The target is a putative thioesterase domain-containing protein from Gammaproteobacteria.

Target sequence: MNGQQQQRLQAFSQQAITAIPLLQSMDVRFTAFSDYSLRVDMPLAPNINDKNTGFGGSIVALATTAGWAMLQLLMQGLSRDYQVLIVESHIRYLAPVTANCYALASVTESAMCAFYKMLNQRGSGRMTIQTGIEQDGRQLAVFTGTYKVTQRLPG

Starting nanobody, numbered sequentially along the chain: DVQLVESGGGLVQPGGSLRLSCVASGFTFSDSHVGWVRQAPGKGLEWVSYITPFGLKVYADSVEGRFAISRDNAKNTLYLQMNRLKPEDTAVYYCAKEYVFDERTGEVSVDIAGQGTQVTVSS

This is the structural model for those sequences.
């Protein structure tokens, strides 16, 4: 990630945390962005459950945020204003989160191509994004989110 | 001011090839999503192809497999290689910094900055 992309990510992070107070309470940090992936870190401490492991609600929120943020960052390169909303999601918990964790959202080149084709042909698009929740390189949850991207009305 | 200058059009027989060029100025070309739209006689604008700043190439169904978009960021130039041309490809071709499909009306809009280049495919 070069310095210009790092500055974009930092600016986006400030905007997202201001707009979505839950992200501030979770203390999430947007740490890496590339054309096909986004990493969002989440500390354990503010996100514990009654057993002192990662709260399932925070884990879903983190994963949802990663896919949403990836699309928001991709849309910033376009002149038109777009809205990004999650419309469907599924999560499977594989093991307890016991330390600081991160979400890694990623898409294939073919999925990205299909998305941009839809956006250009219809003015809106859908993208299904797989997001892994990882701790020390080990995947502890698997999330799939389907997001709708639509144009904001001018004006 | 954004300026886009298209060239490379001409008269060609069906099955022929043409290569279009578009020289851009007035914006940071390397950071921009850029593409091609076309307007056939008596018809509205139709999206043709699109290339992202990171090099992803996207095509309308009507041209996929026949056209190839590319960019040269050092020359601020966008290209469209058109192969196996058909009479229905006859149109004025414009490059555009942005292209908008209005889902309410079904119409394409784009800020046309150049004059376009005529492609005519005829026997």
């Amino acid at each position: 990630m070069n310095g210009q992309q790092q500055q974009r990510l930092q600016a986006f992070s400030q905007q997202a945390i201001t707009a979505i107070p839950l992200l501030q309470s979770m203390d999430v940090r947007f740490t890496a962005f590339s054309d096909y992936s986004l990493r969002v870190d989440m500390p354990l401490a503010p996100n514990i459950n009654d057993k002192n492991t990662g709260f399932g609600g925070s884990i879903v929120a983190l994963a949802t945020t990663a896919g949403w943020a990836m699309l928001q960052l991709l849309m910033q390169g376009l002149s038109r204003d777009y809205q990004v909303l999650i419309v469907e999601s599924h999560i499977r918990y594989l093991a307890p989160v016991t330390a600081n964790c991160y979400a890694l959202a990623s898409v294939t080149e073919s999925a990205m191509c299909a998305f941009y084709k839809m956006l250009n042909q219809r003015g809106s698009g859908r993208m299904t994004i797989q997001t892994g929740i990882e701790q020390d390189g080990r995947q502890l949850a698997v999330f799939t989110g389907t997001y709708k991207v639509t144009q904001r009305l001018p004006g | 001011d954004v300026q886009l200058v298209e060239s490379g059009g001409g008269l060609v027989q069906p099955g022929g090839s043409l290569r279009l060029s578009c020289v851009a100025s007035g914006f940071t070309f390397s950071d921009s999503h850029v593409g091609w739209v076309r307007q056939a006689p008596g018809k509205g604008l139709e999206w043709v192809s699109y290339i992202t700043p990171f090099g992803l190439k996207v095509y309308a169904d009507s041209v996929e497999g026949r056209f190839a978009i590319s960019r040269d960021n050092a020359k601020n130039t966008l290209y469209l290689q058109m192969n196996r041309l058909k009479p229905e490809d006859t149109a004025v071709y414009y490059c555009a910094k942005e292209y908008v499909f209005d889902e309410r009306t079904g119409e394409v809009s784009v800020d046309i900055a150049g004059q376009g280049t005529q492609v005519t495919v005829s026997s």

Every structure and binding outcome described here comes from computation rather than experiment.

## Round 1: His33Ala/Phe101Leu

The starting nanobody is the current lead. Its His33 rests against target Gly77, Leu78 and Tyr116, while its Phe101 meets target Gln121, Arg122 and Gly123 and makes a backbone hydrogen bond to Gln151. His33Ala/Phe101Leu merits attention because it sharply impairs predicted binding. No reliable binding pose emerges, and the loss of either ring could be responsible.

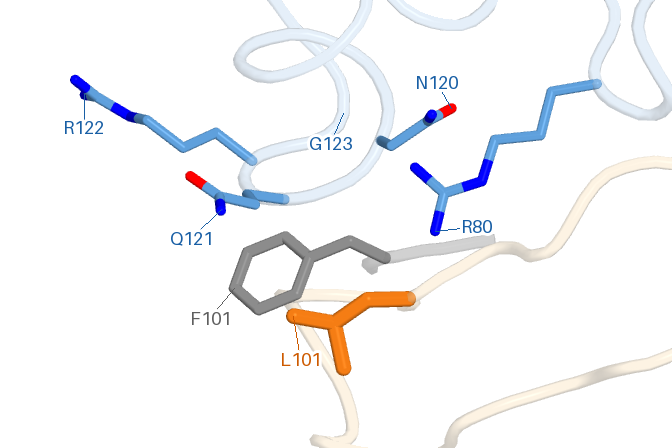
Phe101Leu near target Gln121, Arg122 and Gly123, with the old side chain gray, the new one orange and target residues blue. The close-ups each come from a single predicted structure, whose polar contacts are dashed; the text follows the consensus of the predictions, so the two can differ.

## Round 2: Lys57Val

Binder Lys57 only grazes target Cys113. Given Lys57Val, the model expects greatly diminished binding. The variant cannot be placed with confidence, which so slight a contact does not explain.

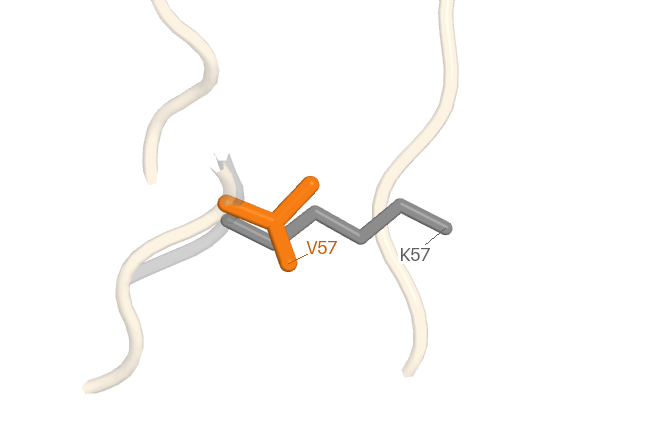
Lys57Val, with no target residue close enough to be drawn.

## Round 3: His33Phe/Phe54Arg/Val100Asn

Binder His33 touches target Gly77, Leu78 and Tyr116, Phe54 touches target Asp35 and Leu74, and Val100 touches target Arg80. Should the binder carry His33Phe/Phe54Arg/Val100Asn, its predicted affinity falls steeply. The pose is uncertain. Making two nonpolar contact residues polar may be costly, but the three effects cannot be separated.

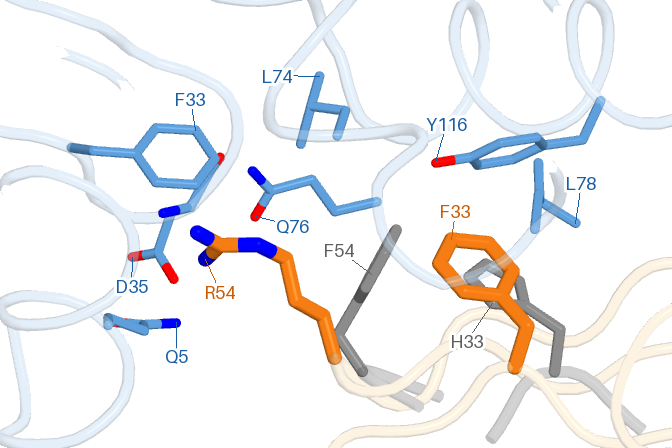
His33Phe and Phe54Arg among target Asp35, Leu74, Leu78 and Tyr116.

## Round 4: Glu98Leu/Glu103Trp

Binder Glu98 hydrogen-bonds to the target loop at Ser79 and Arg80, and Glu103 to target Ser124. Introducing Glu98Leu/Glu103Trp greatly decreases computed affinity. No dependable pose remains, perhaps because neither new side chain can accept hydrogen bonds as a carboxylate does.

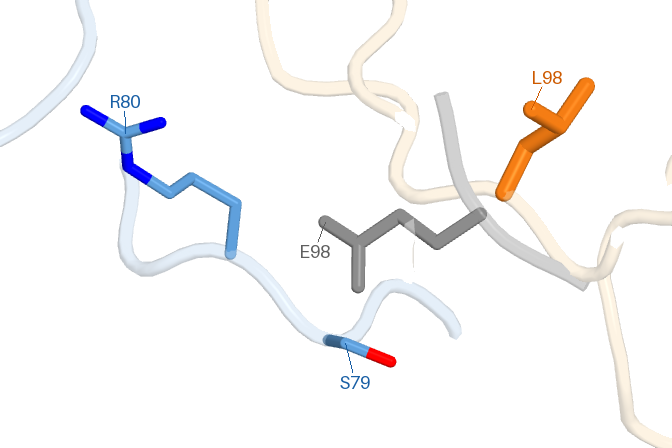
Glu98Leu beside target Ser79 and Arg80, with the variant laid onto the earlier design's pose.

## Round 5: Phe54Gln

The ring of binder Phe54 lies against target Asp35 and Leu74. The prediction is that Phe54Gln weakens binding. The new contacts are uncertain, but a flexible, polar amide is probably a poor replacement for an aromatic ring beside leucine.

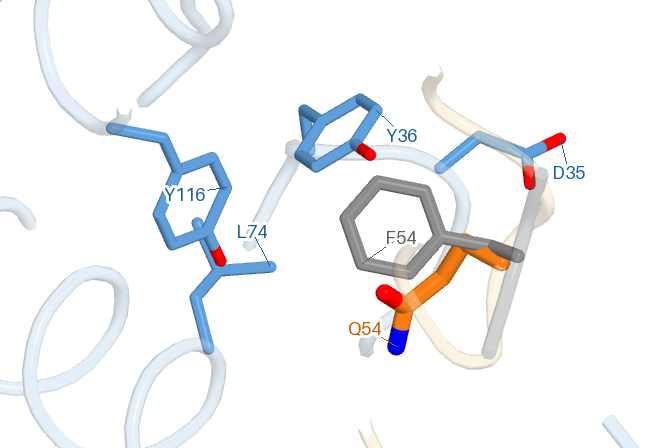
Phe54Gln with target Asp35, Tyr36, Leu74 and Tyr116.

## Round 6: Phe54Ile

The same binder ring, next to target Asp35 and Leu74, now gives way to a branched hydrocarbon. Phe54Ile is instructive because it severely impairs modelled binding. The complex is poorly defined. Taken with the glutamine result, this suggests that the site favors phenylalanine's size and flat shape, and that hydrophobicity alone is insufficient.

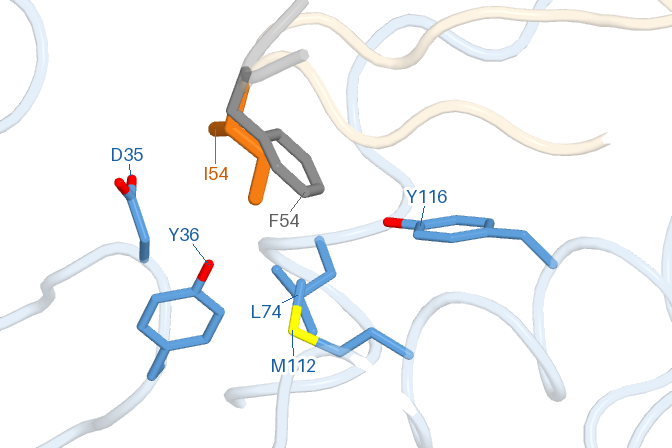
Phe54Ile with target Asp35, Tyr36, Leu74 and Met112.

## Round 7: Thr52Val/Leu56Val/Glu103Phe

Binder Thr52 touches target Tyr116, Leu56 lies along the target helix at Glu109, Met112, Cys113 and Tyr116, and Glu103 bonds to target Ser124. With Thr52Val/Leu56Val/Glu103Phe, the model expects much weaker binding. It finds no convincing pose. Shorter reach at position 56 or a lost hydrogen bond at 103 could contribute.

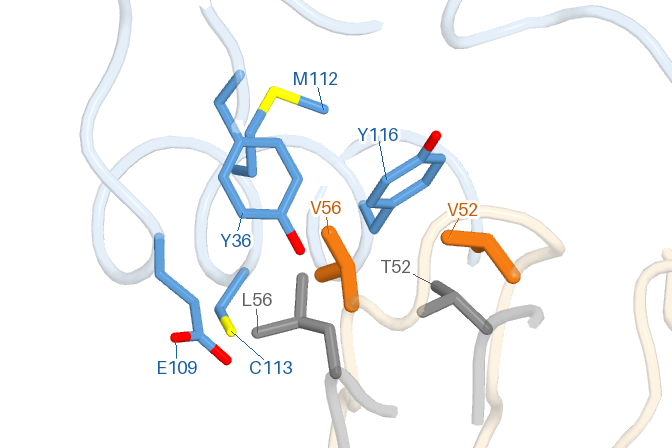
Leu56Val and Thr52Val facing target Glu109, Met112, Cys113 and Tyr116.

## Round 8: His33Val/Phe54Asn/Glu103Ile

Binder His33, Phe54 and Glu103 reach the target around Leu78, Leu74 and Ser124, respectively. If the binder carries His33Val/Phe54Asn/Glu103Ile, its computed affinity drops sharply. No trustworthy pose results. Losing Phe54 may be enough, judging by rounds 5 and 6, although asparagine is not tested alone.

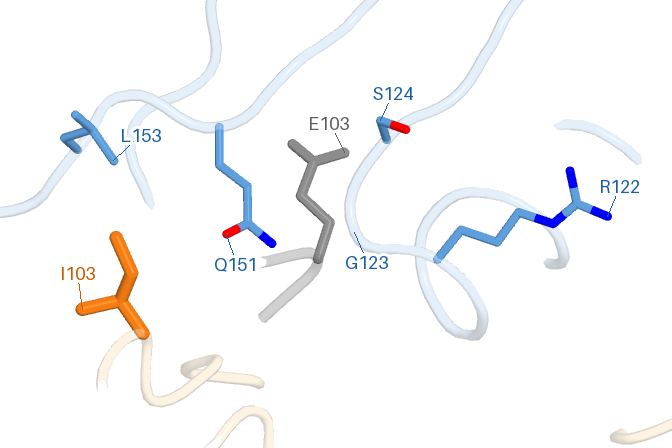
Glu103Ile near target Arg122, Gly123 and Ser124, with the variant laid onto the earlier design's pose.

## Round 9: His33Val/Phe54Met/Phe101Tyr

Binder His33 and Phe54, against target Leu78 and Leu74, change together with Phe101, which covers target Gln121 through Gly123. Introducing His33Val/Phe54Met/Phe101Tyr greatly lowers predicted affinity. The pose is unresolved even though methionine stays nonpolar and tyrosine stays aromatic, so precise shape may matter at one or more of these sites.

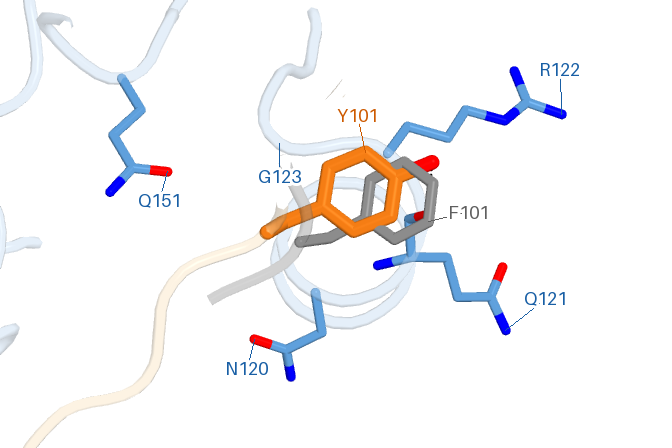
Phe101Tyr with target Gln121, Arg122, Gly123 and Gln151.

## Round 10: His33Ile/Lys57Val/Tyr59Gln

Binder His33 contacts target Gly77, Leu78 and Tyr116, whereas Lys57 and Tyr59 merely brush target Cys113 and Lys117. The expectation is that His33Ile/Lys57Val/Tyr59Gln weakens binding greatly. New contacts cannot be assigned. Lys57Val is damaging by itself, so the result says little about its companions.

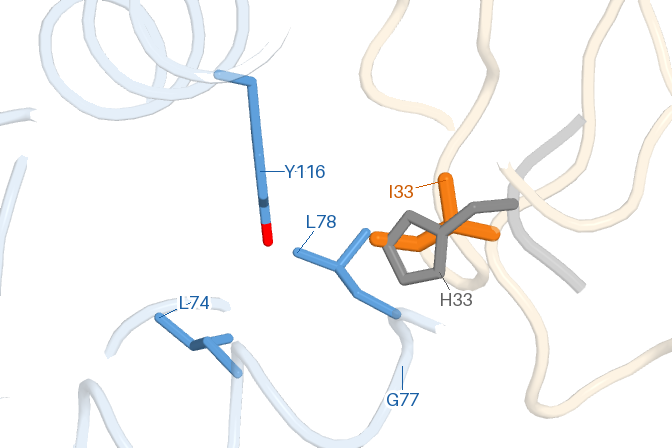
His33Ile with target Leu74, Gly77, Leu78 and Tyr116.

## Round 11: His33Ala/Glu103Ile

Binder His33 spans the target's Gly77–Leu78 loop and Tyr116, and Glu103 hydrogen-bonds to target Ser124. His33Ala/Glu103Ile deserves a look because it strongly impairs predicted binding. The pose is again unreliable, possibly through lost packing, a lost hydrogen bond or both. The starting design remains the current lead.

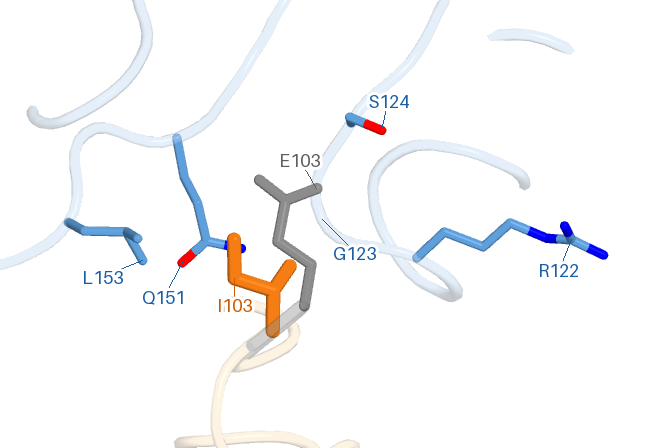
Glu103Ile with target Arg122, Ser124, Gln151 and Leu153.

## Round 12: Tyr50Ala

Binder Tyr50 presses against Tyr116 and Asn120 on the target helix. Given Tyr50Ala, the model expects greatly improved binding, and this variant becomes the current lead.

Ala50 makes only glancing contact with target Asn120, so its own contacts do not explain the gain. A plausible inference is that tyrosine crowds the helix and that a methyl group lets the surrounding binder surface settle. A residue can touch the target and still hinder binding.

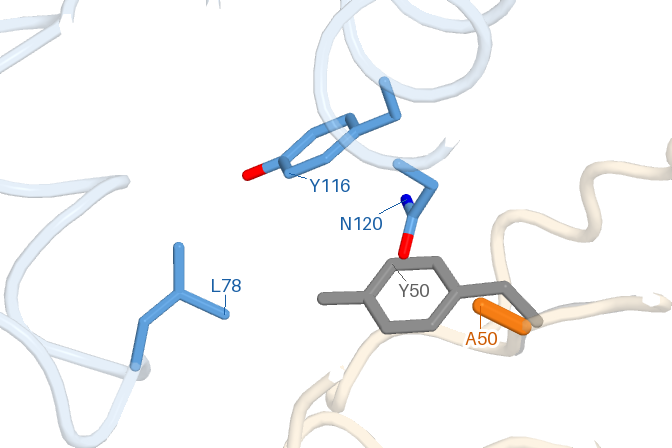
Tyr50Ala with target Leu78, Tyr116 and Asn120.

## Round 13: His33Ala/Phe101Leu

In the current lead, His33 contacts target Leu78 and Tyr116, and Phe101 contacts target Arg122. Should this binder carry His33Ala/Phe101Leu, its predicted affinity falls, so the pair is set aside.

Ala33 touches target Gly77 and Leu78, with a hydrogen bond between its backbone and Gly77's, and Leu101 makes a backbone hydrogen bond to target Arg80. Binder Asp31 gains a salt bridge to target Arg8. However, binder Phe54 loses packing with target Asp35 and Tyr116, as does Glu98 with target Ser79. The new contacts apparently fail to repay the losses.

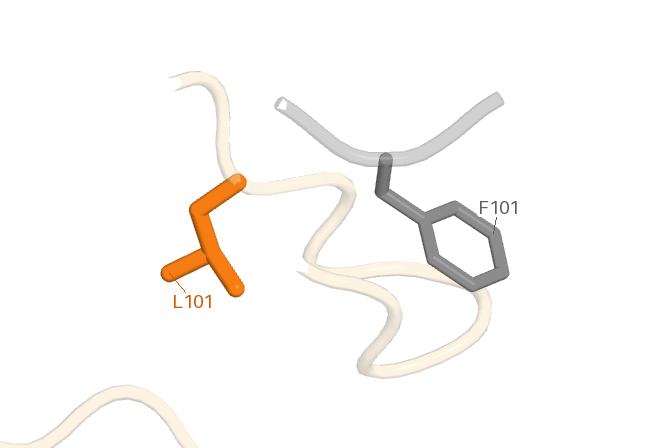
Phe101Leu, with the old binder laid onto the new pose and no target residue close enough to be drawn.

## Round 14: His33Val/Phe54Asp/Glu103Ile

The current lead's Phe54 nestles among target Asp35, Tyr36, Leu74 and Tyr116. Its His33 meets target Leu78 and Tyr116, and its Glu103 skims target Arg122 and Ser124. Introducing His33Val/Phe54Asp/Glu103Ile sharply decreases modelled affinity. No reliable pose is found. One possible cause is the negative charge placed near target Asp35 in largely nonpolar surroundings.

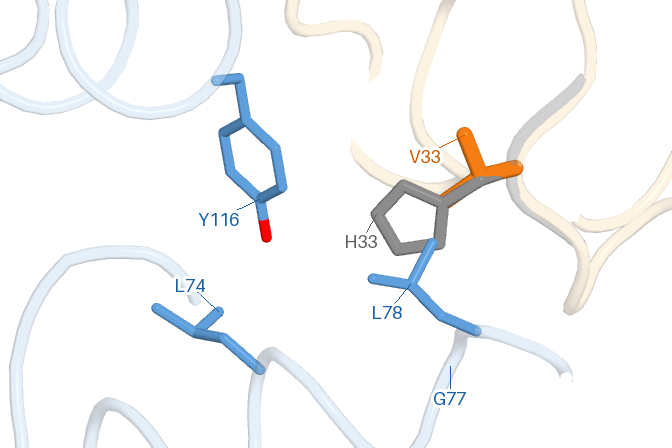
His33Val near target Gly77, Leu78 and Tyr116, with the variant laid onto the earlier design's pose.

## Round 15: His33Thr

Binder His33, against target Leu78 and Tyr116, now changes alone. The prediction is that His33Thr greatly weakens binding, leaving the current lead in place. Thr33 keeps the Leu78 contact and bonds backbone to backbone with target Gly77, but no longer reaches Tyr116. Binder Phe54 trades target Tyr116 for Phe33, and Val58 loses target Cys113. Threonine may be too short to bridge loop and helix.

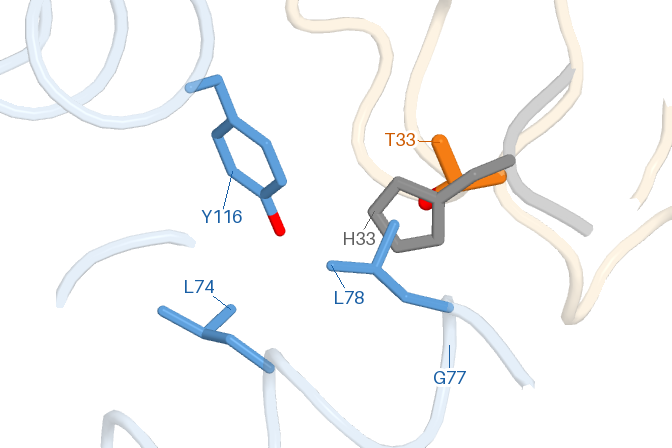
His33Thr with target Leu74, Gly77, Leu78 and Tyr116.

## Round 16: Thr52Val/Val100Ile

Binder Thr52 rests on target Tyr116, and Val100 on target Arg80. Thr52Val/Val100Ile merits attention because it improves predicted binding, and both substitutions join Tyr50Ala in the current lead.

Val52 still meets Tyr116, while Ile100 only grazes target Gln151. Binder His33 and Trp47 gain hydrogen bonds to target Asn120, although His33 and Leu56 lose contact with Tyr116. Exchanging threonine's hydroxyl for a methyl may suit the aromatic neighbor, but neither substitution can be credited alone. Thr52Val also appears in round 7, so a poor combination need not rule out each of its members.

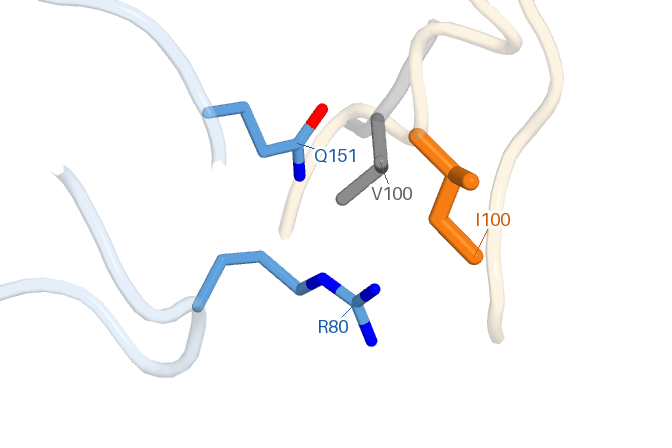
Val100Ile with target Arg80 and Gln151.

## Round 17: His33Gln/Tyr99Leu/Asp102Ile

Binder His33 now touches target Leu78 and hydrogen-bonds to Asn120. Binder Tyr99 lightly contacts target Arg80, Asn120, Gln121 and Gln151, and Asp102 brushes target Leu153. Given His33Gln/Tyr99Leu/Asp102Ile, the model expects improved binding, and all three enter the current lead.

Gln33 preserves both of histidine's interactions, probably because it has similar reach and polarity. Leu99 makes a backbone hydrogen bond to target Gln151, while Ile102 has no consistent partner. Binder Pro53 gains packing with target Leu78 and Tyr116, and Phe54 exchanges target Asp35 and Tyr116 for Gln5. The gain belongs to the set as a whole.

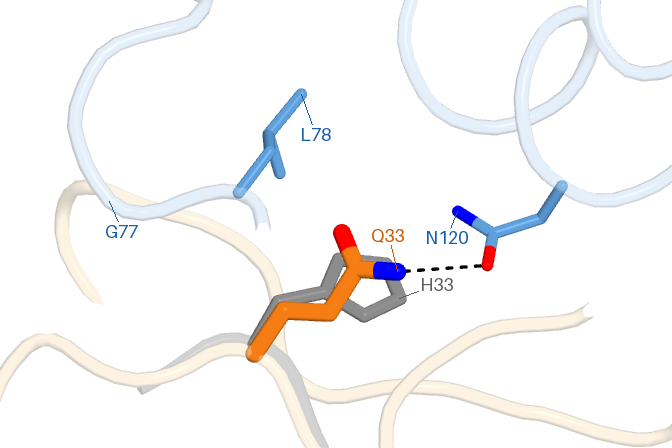
His33Gln with target Gly77, Leu78 and Asn120.

## Round 18: Ile100Gln

In the current lead, Ile100 lies against target Arg80. Should the binder carry Ile100Gln, its predicted affinity falls steeply, so isoleucine stays. Gln100 scarcely reaches target Leu78 and Arg80. Binder Gln33 loses its hydrogen bond to target Asn120, and Glu98 loses its packing with target Leu78 and its bond to the Ser79 backbone. A branched, nonpolar side chain against arginine's hydrocarbon stem may help hold this network in place.

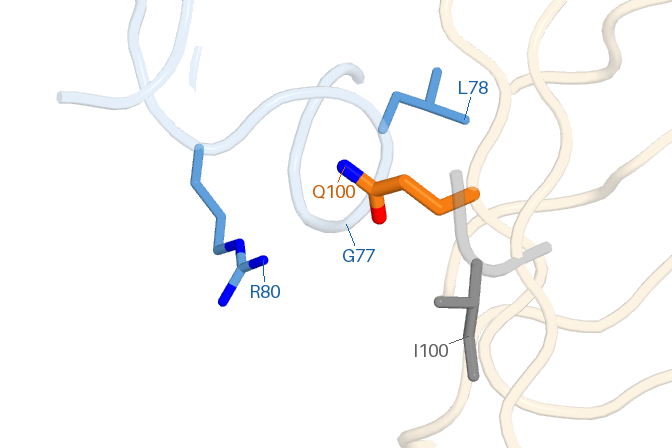
Ile100Gln near target Gly77, Leu78 and Arg80, with the old binder laid onto the new pose.

## What the predictions favor

The highest-ranked variant is that of round 17, carrying His33Gln/Tyr50Ala/Thr52Val/Tyr99Leu/Val100Ile/Asp102Ile. Its interface is confidently modelled, and its predicted binding is far better than the starting design's.

Final sequence: DVQLVESGGGLVQPGGSLRLSCVASGFTFSDSQVGWVRQAPGKGLEWVSAIVPFGLKVYADSVEGRFAISRDNAKNTLYLQMNRLKPEDTAVYYCAKELIFIERTGEVSVDIAGQGTQVTVSS

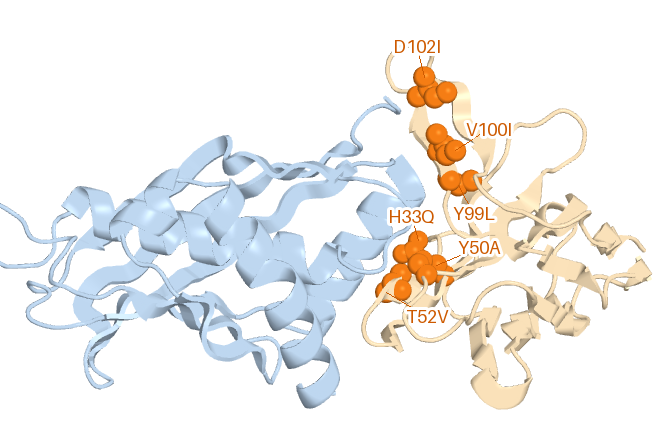
The whole final complex, with the target pale blue, the binder pale orange and side chains that differ from the start as orange spheres.

Along the target helix from Glu109 to Arg122, the predictions favor a small residue at binder position 50, with nonpolar packing from Trp47, Val52, Pro53, Leu56 and Val58. The acidic binder residues Asp61 and Glu64 pair with target Lys117, and aromatic Phe101 covers the helix end. Binder position 54 favors phenylalanine, whose target neighbors include Phe33, Tyr36, Leu74 and Met112. Position 33 appears to need a polar side chain long enough to link target Leu78 with the helix, as glutamine and histidine do.

At the target loop around Arg80, the favored binder supplies Glu98 for hydrogen bonds, Asp111 for a salt bridge and a branched hydrocarbon at position 100. Its Leu99 and Phe101 add backbone hydrogen bonds to target Gln151.

The single substitutions argue against bulky tyrosine at binder position 50, threonine at 33, glutamine or isoleucine at 54, glutamine at 100 and, for reasons the contacts leave open, valine at 57. Changes at 56, 59, 98, 101 and 103 also fare poorly in the predictions, but are tested only in combinations, so their individual costs remain uncertain.